# Tuning a minibinder against a PucR helix-turn-helix domain

The target is a PucR C-terminal helix-turn-helix domain-containing protein from Pseudomonadota, and the sequence used may be just one domain of it.

Target: MAQHLRPANGYCSFNELGVLRLLQGIVDRSLIDDFVSRTLGPLIAPGRKQANALVHTLDALLIENGNGLKAAQRLGLHRNTINQRIQRIEQLSGQPIDDPLFRMNASVAMLIWRMSEAHGKE

Starting binder, 93 residues: SQEEDLIAAKEELIAELKEIAANADPDEEETDLFLELDEARNKAIRKFLRKHNLTFEDISDEALDDFFDPIDAEIEELLKEFVAKVAEAEAAQ

Folding the sequences together gives this model.
Amino acid sequence: MAQHLRPANGYCSFNELGVLRLLQGIVDRSLIDDFVSRTLGPLIAPGRKQANALVHTLDALLIENGNGLKAAQRLGLHRNTINQRIQRIEQLSGQPIDDPLFRMNASVAMLIWRMSEAHGKE
Amino acid sequence: SQEEDLIAAKEELIAELKEIAANADPDEEETDLFLELDEARNKAIRKFLRKHNLTFEDISDEALDDFFDPIDAEIEELLKEFVAKVAEAEAAQ
């Protein structure tokens, strides 16, 4: 299985391989759910009417390495909209969006969330 | 015209934002109201862009500012009014 994840010419990202191996090693699903809940839960709290807008915005920012203009282009949004959503993300998470620990945890949680979204999408 | 359609979209959106805020449940969190207003704004500009087969790059910065500045100010005002209304209701309990 590990060899299925390694490109023959070494283009596989280290984070992609490491996170997949970590996830395969976690038997207790509640540990994964707890991590995602603690990291992204403030953005996807129960009862939220406009579900996932803030999570999708965070995802776009992480993909674009914190570049708000490129994140706005990816989402089809105006730059002011991205800035307002960033402020809301920071309020809810209690952390600056460019904090290294927050970004590290958010990147891992987002990978888990994306895999869950693709699998359970109805 | 494109300019007339954008002005109309802005006016229609302002009316919709006010209705969303007026119908907001006092037990609703401010963030949930923000996201409803934010989504309405997103839908309005996407509808305009789709109707005219445009992207944001096709619209001058001045025209975008004329659209977004009053909308963003309205959203901020509606959220402040919501927070104040909830605070008054809680104080009355």

The site on the target has two parts. One runs from Leu43 to Leu54 and includes a loop bearing Arg48. The other begins with the loop residues Gly76, Leu77 and His78 and continues along a helix carrying Gln84, Arg85 and Arg88. The binder meets it mainly through helix 2, with help from helix 3 and the loop between them.

Nothing here was tested at the bench: all structures and binding effects are a model's predictions. Each variant is compared with the working design, the best so far. Mutations always refer to the binder.

## 1. Asp32→Glu

Asp32→Glu, in helix 2, performs about as well in silico as the starting design, which remains the working design. Asp32 packs against target Arg48 and forms a salt bridge with it, whereas the longer Glu only grazes it. Binder Glu36 also loses its bridge to target Lys49. These exposed charge pairs seem to contribute little.

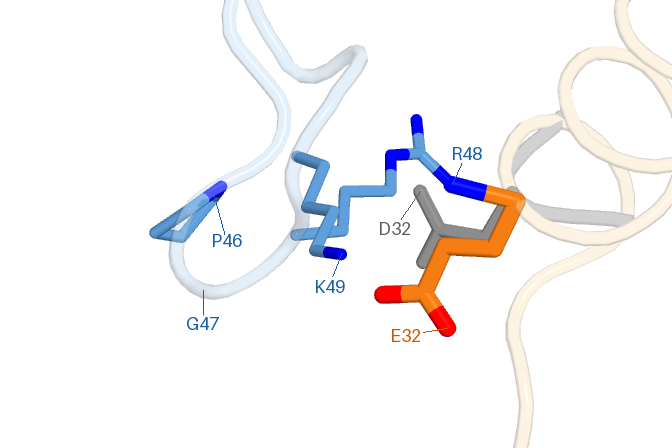
Asp32→Glu near target Arg48 and Lys49, with the old side chain gray, the new one orange and target residues blue. Each close-up shows one of several predicted models, with close polar atoms joined by dashes; the description keeps to bonds found in a majority of the models.

## 2. Asp32→Gln + Asp38→Glu

The calculation disfavors Asp32→Gln + Asp38→Glu, and the pair is dropped. The two helix 2 aspartates bridge to target Arg48 and Arg85, respectively. Gln removes one charge and Glu extends the reach of the other. The variant cannot be placed reliably on the target, so its contacts and the mutation responsible are unknown.

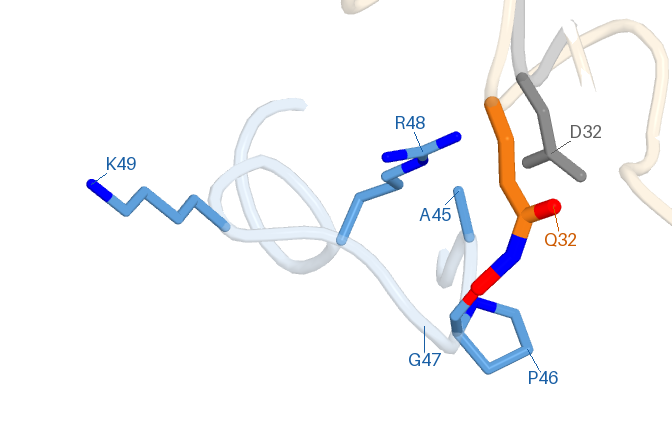
Asp32→Gln beside the target loop from Ala45 to Lys49.

## 3. Asn42→Asp + Arg46→Leu + Asp72→Asn

Asn42→Asp + Arg46→Leu + Asp72→Asn outperforms the working design in silico and replaces it. In helix 2, Asn42 only brushes target Leu77. Asp42 packs against that leucine, hydrogen-bonds to target Thr81 and forms a salt bridge with target Arg85. Position 46 stays peripheral but sheds a positive charge near a basic surface.

In helix 3, Asn72 turns a glancing contact with target Gln84 into packing and a backbone hydrogen bond. Each mutation could help, and none is tested alone.

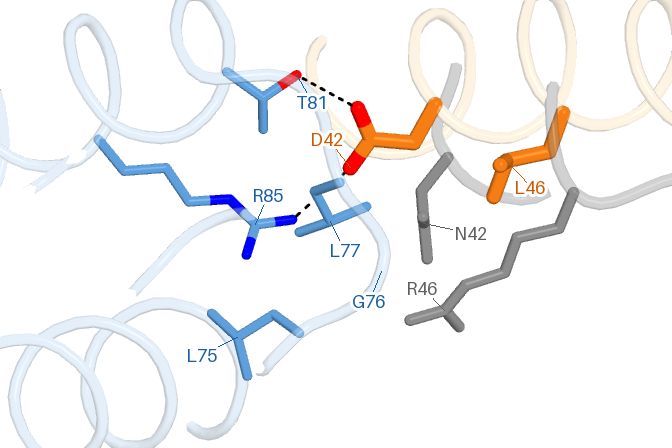
Asn42→Asp and Arg46→Leu near target Gly76, Leu77, Thr81 and Arg85.

## 4. Glu30→Met + Glu39→Arg + Phe56→Tyr

The predicted effect of Glu30→Met + Glu39→Arg + Phe56→Tyr is neutral, so the working design stands. Met30 gives up a salt bridge to target Arg88, though binder Glu76 picks one up and may compensate. Position 39 has no stable partner before or after. In the loop, Tyr56 keeps the packing on target His78 but loses that on Leu77.

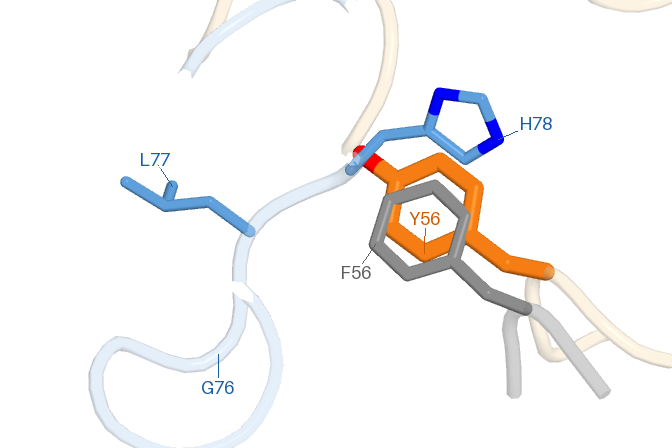
Phe56→Tyr beside target Gly76, Leu77 and His78.

## 5. Phe68→Tyr

Phe68→Tyr is superior by the score and is carried forward. Both rings pack from helix 3 against target His78 and Asn80, and binder Asp42 now packs on target Thr81 too. A hydroxyl may suit these polar surroundings, but it makes no identified hydrogen bond, so the contacts explain little of the gain.

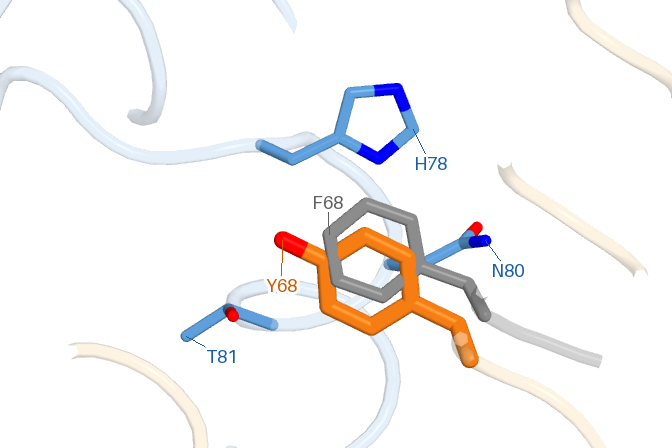
Phe68→Tyr near target His78, Asn80 and Thr81.

## 6. Thr31→Leu + Glu76→Ser

Thr31→Leu + Glu76→Ser is favored by the calculation and becomes the working design. Thr31, early in helix 2, hardly reaches target Leu43, Leu54 and Leu92. The larger, nonpolar Leu31 packs against target Ile44, Ala45 and Leu92.

In helix 3, Ser76 loses the glutamate's hydrogen bond to target Gln84, while binder Asn72 gains one to target Asn80. Covering the hydrophobic patch is a plausible source of the benefit, though this pair cannot separate the two mutations.

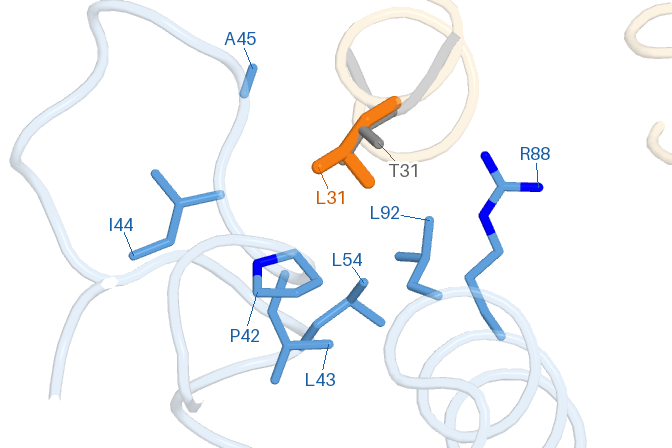
Thr31→Leu among target Leu43, Ile44, Ala45, Leu54 and Leu92.

## 7. Leu31→Gln

Leu31→Gln underperforms by a wide margin in silico, and Leu31 stays. Gln hydrogen-bonds to target Arg88 and the backbone of Leu43. It still packs on target Ala45, but no longer on Ile44 or Leu92. New hydrogen bonds apparently cannot repay the lost hydrophobic contact.

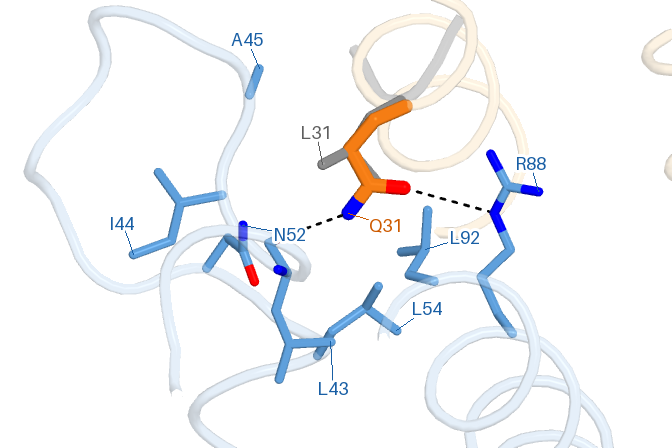
Leu31→Gln near target Leu43, Ile44, Ala45, Arg88 and Leu92.

## 8. Phe56→Glu

For Phe56→Glu, the predicted effect is strongly negative, and Phe56 is kept. The ring lies against target Leu77 and His78, whereas Glu pairs with target Arg79. At the other end of the interface, binder Leu31 loses target Ile44 and binder Phe34 loses target Leu54. The ring may help seat the whole binder.

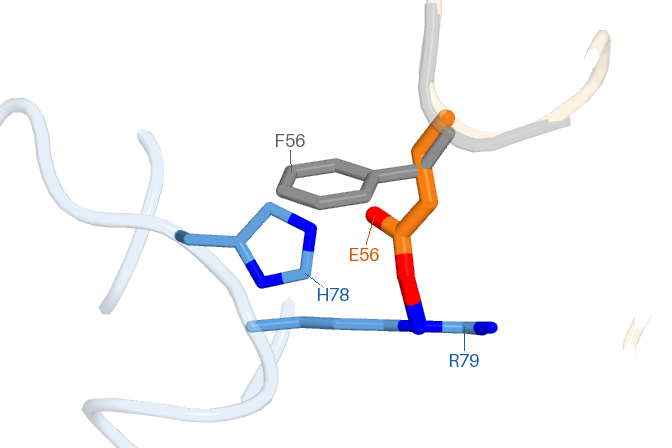
Phe56→Glu near target His78 and Arg79, with the old binder laid onto the new pose.

## 9. Glu29→Ala + Arg41→Glu

Glu29→Ala + Arg41→Glu is far inferior by the score and is discarded. Loop position 29 packs on target Pro46 either way. Arg41, in helix 2, sits near the like charge of target Arg85, so reversing it looks sensible. Yet Glu41 makes no salt bridge and only skims target Gln84. Binder Asp42 also loses its hold on target Thr81, and binder Asn72 its bond to target Asn80. Those losses may matter, but neither mutation can be singled out.

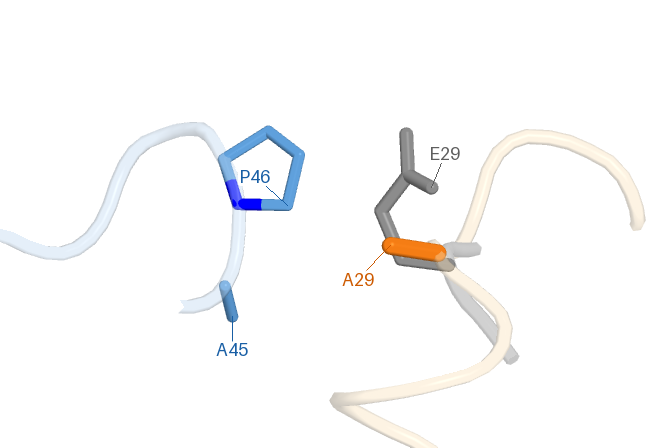
Glu29→Ala beside target Ala45 and Pro46.

## 10. Leu31→Asp

The calculation strongly disfavors Leu31→Asp, leaving the working design unchanged. Asp bridges to target Arg88 and still contacts Leu92, but abandons Ile44 and Ala45. Binder Phe34 also comes off target Leu54. As with Gln, a polar group seems a poor substitute on this patch, even with a charged partner.

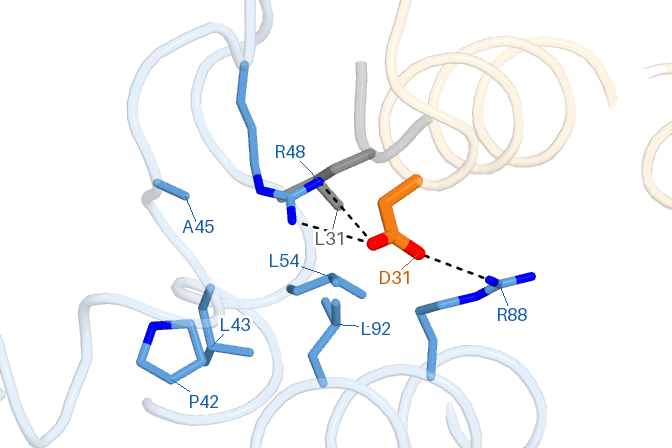
Leu31→Asp near target Leu43, Ala45, Leu54, Arg88 and Leu92.

## 11. Phe56→Thr

Phe56→Thr greatly underperforms in silico and is set aside. The short side chain loses target Leu77 and scarcely reaches His78, while binder Asp42 loses its contacts with target Leu77 and Thr81. Since Tyr is tolerated in variant 4 and Glu is not in variant 8, the position appears to need a broad aromatic face.

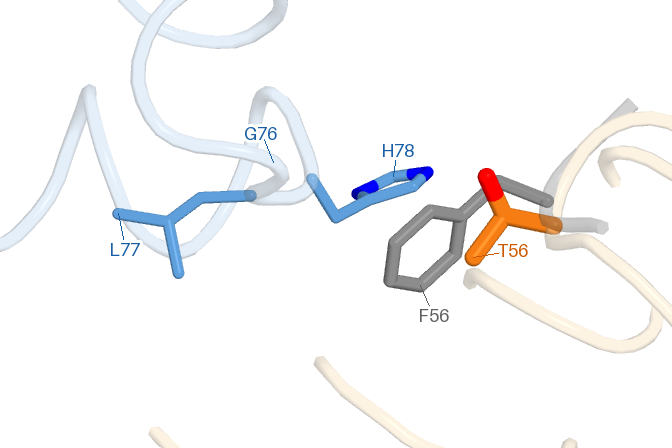
Phe56→Thr beside target Gly76, Leu77 and His78.

## 12. Leu35→Asp + Asp42→Leu + Leu64→Glu

Leu35→Asp + Asp42→Leu + Leu64→Glu has a large negative predicted effect and is not adopted. It puts charges where the two leucines pack against target Asn52 and His78. It also removes the carboxylate that engages target Thr81 and Arg85. No dependable binding geometry emerges, and any of the three could be responsible.

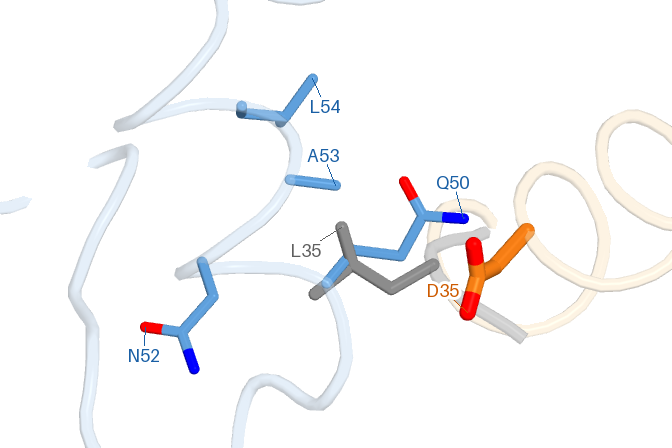
Leu35→Asp near target Gln50, Asn52, Ala53 and Leu54.

## 13. Glu30→Lys

By the score, Glu30→Lys is much inferior, so Glu30 remains. Its salt bridge from helix 2 to target Arg88 gives way to two positive charges close together. Neutral Met is tolerated here in variant 4, albeit with other mutations, so repulsion may matter more than the missing bridge.

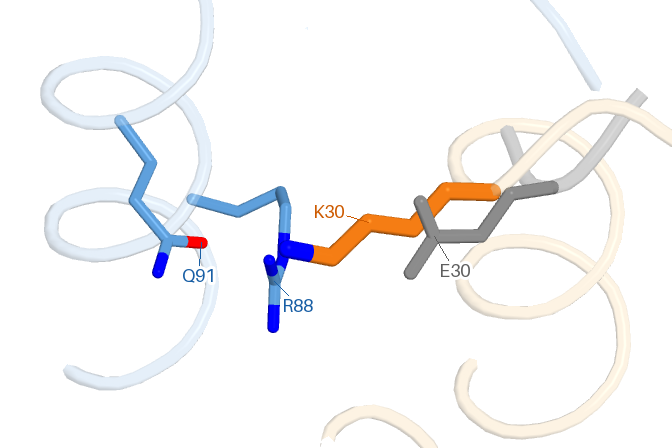
Glu30→Lys near target Arg88 and Gln91.

## 14. Phe34→Ser + Phe56→Met

Phe34→Ser + Phe56→Met is heavily disfavored by the calculation, and both rings are retained. Phe34, in helix 2, packs on target Leu54 and Arg88, and Phe56 on target Leu77 and His78. Ser is tiny, and Met is nonpolar but not flat. Lost packing is a likely cause, but the variant's placement is too uncertain to show where.

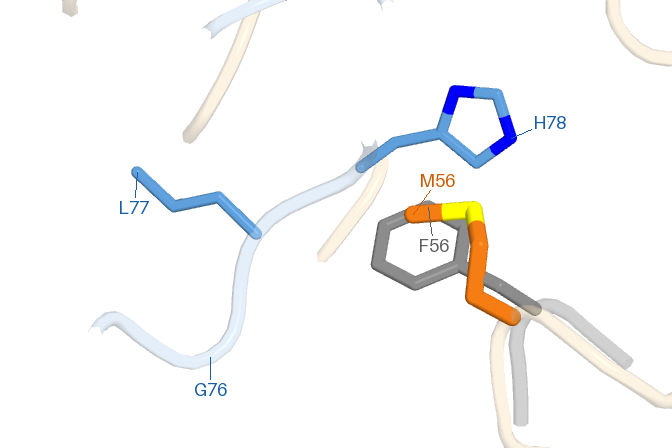
Phe56→Met near target Gly76, Leu77 and His78, with the variant laid onto the earlier design's pose.

## 15. Asp32→Tyr + Leu35→Tyr

Asp32→Tyr + Leu35→Tyr markedly underperforms in silico and is left behind. Tyr32 trades the salt bridge with target Arg48 for packing on Ala45 and Arg48 and a hydrogen bond to the Pro46 backbone. Where Leu35 packs only on target Asn52, Tyr35 spreads over Ala45 and Ala51 through Leu54, and bonds to the Leu43 and Leu54 backbones.

Elsewhere, binder Asp42 stops packing on target Thr81, and binder Asn72 loses its bond to target Asn80. The bulky rings may disturb the overall fit, though the contacts do not fully explain the result.

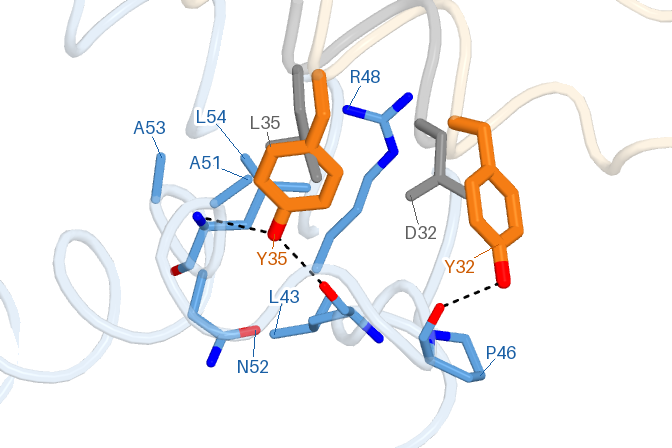
Leu35→Tyr and Asp32→Tyr near target Leu43, Pro46, Arg48, Asn52 and Leu54.

## 16. Leu35→Met + Asp38→Asn

The predicted effect of Leu35→Met + Asp38→Asn is sharply negative, and the working design holds. Met replaces the branched side chain against target Asn52, and Asn lacks the charge needed for the bridge to target Arg85. The modelled arrangement is unreliable. Both variants that alter Asp38 share this problem, which hints at its importance without isolating it.

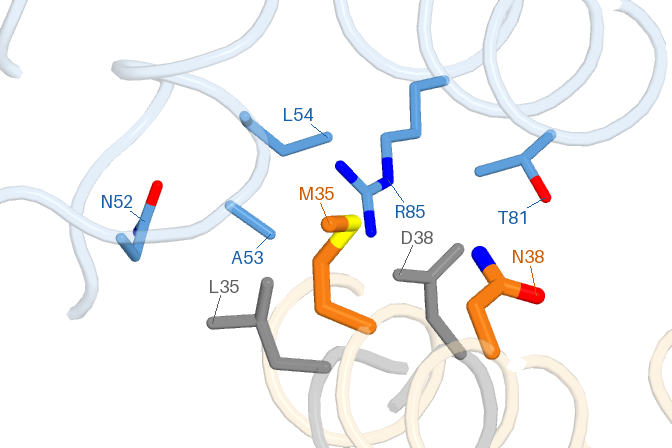
Leu35→Met and Asp38→Asn near target Asn52, Leu54, Thr81 and Arg85, with the variant laid onto the earlier design's pose.

## The resulting design

The best design is variant 6, which carries Thr31→Leu + Asn42→Asp + Arg46→Leu + Phe68→Tyr + Asp72→Asn + Glu76→Ser. It far outperforms the starting binder in silico, and its interface is predicted with confidence.

Final sequence: SQEEDLIAAKEELIAELKEIAANADPDEEELDLFLELDEARDKAILKFLRKHNLTFEDISDEALDDFYDPINAEISELLKEFVAKVAEAEAAQ

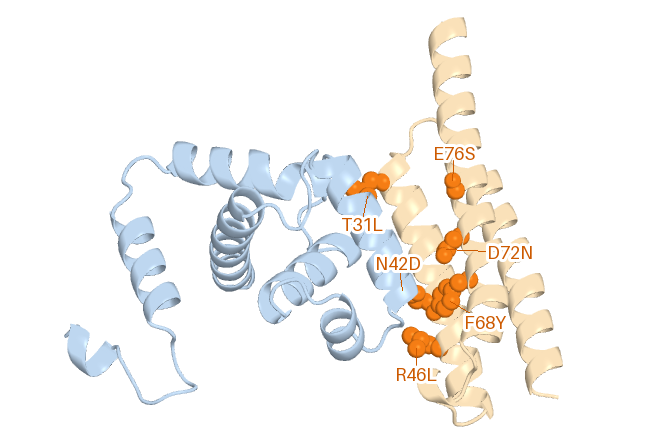
The final complex, with the target pale blue, the binder pale orange and side chains that differ from the start as orange spheres.

## What this target wants from a binder

The predictions favor nonpolar packing at both ends of the site. Binder position 31 wants a hydrophobic side chain such as Leu against target Ile44, Ala45 and Leu92. Position 56 wants an aromatic ring against target Leu77 and His78. Beside it, Tyr is preferred to Phe at binder position 68, on target His78 and Asn80.

Between these ends, the favored design answers the target's arginines with acids: Glu30 for Arg88, and Asp38 and Asp42 for Arg85. Binder Asp42 and Asn72 add hydrogen bonds to target Thr81 and Asn80. Binder Phe34, Leu35 and Leu64 supply further packing. Except for Glu30, these residues are only changed in combination, so their individual worth is less certain.

The calculations argue against polar residues at binder position 31, small or acidic ones at 56, a positive charge at 30, and paired tyrosines at 32 and 35. Above all, they disfavor giving up hydrophobic or aromatic packing in exchange for a new hydrogen bond or salt bridge.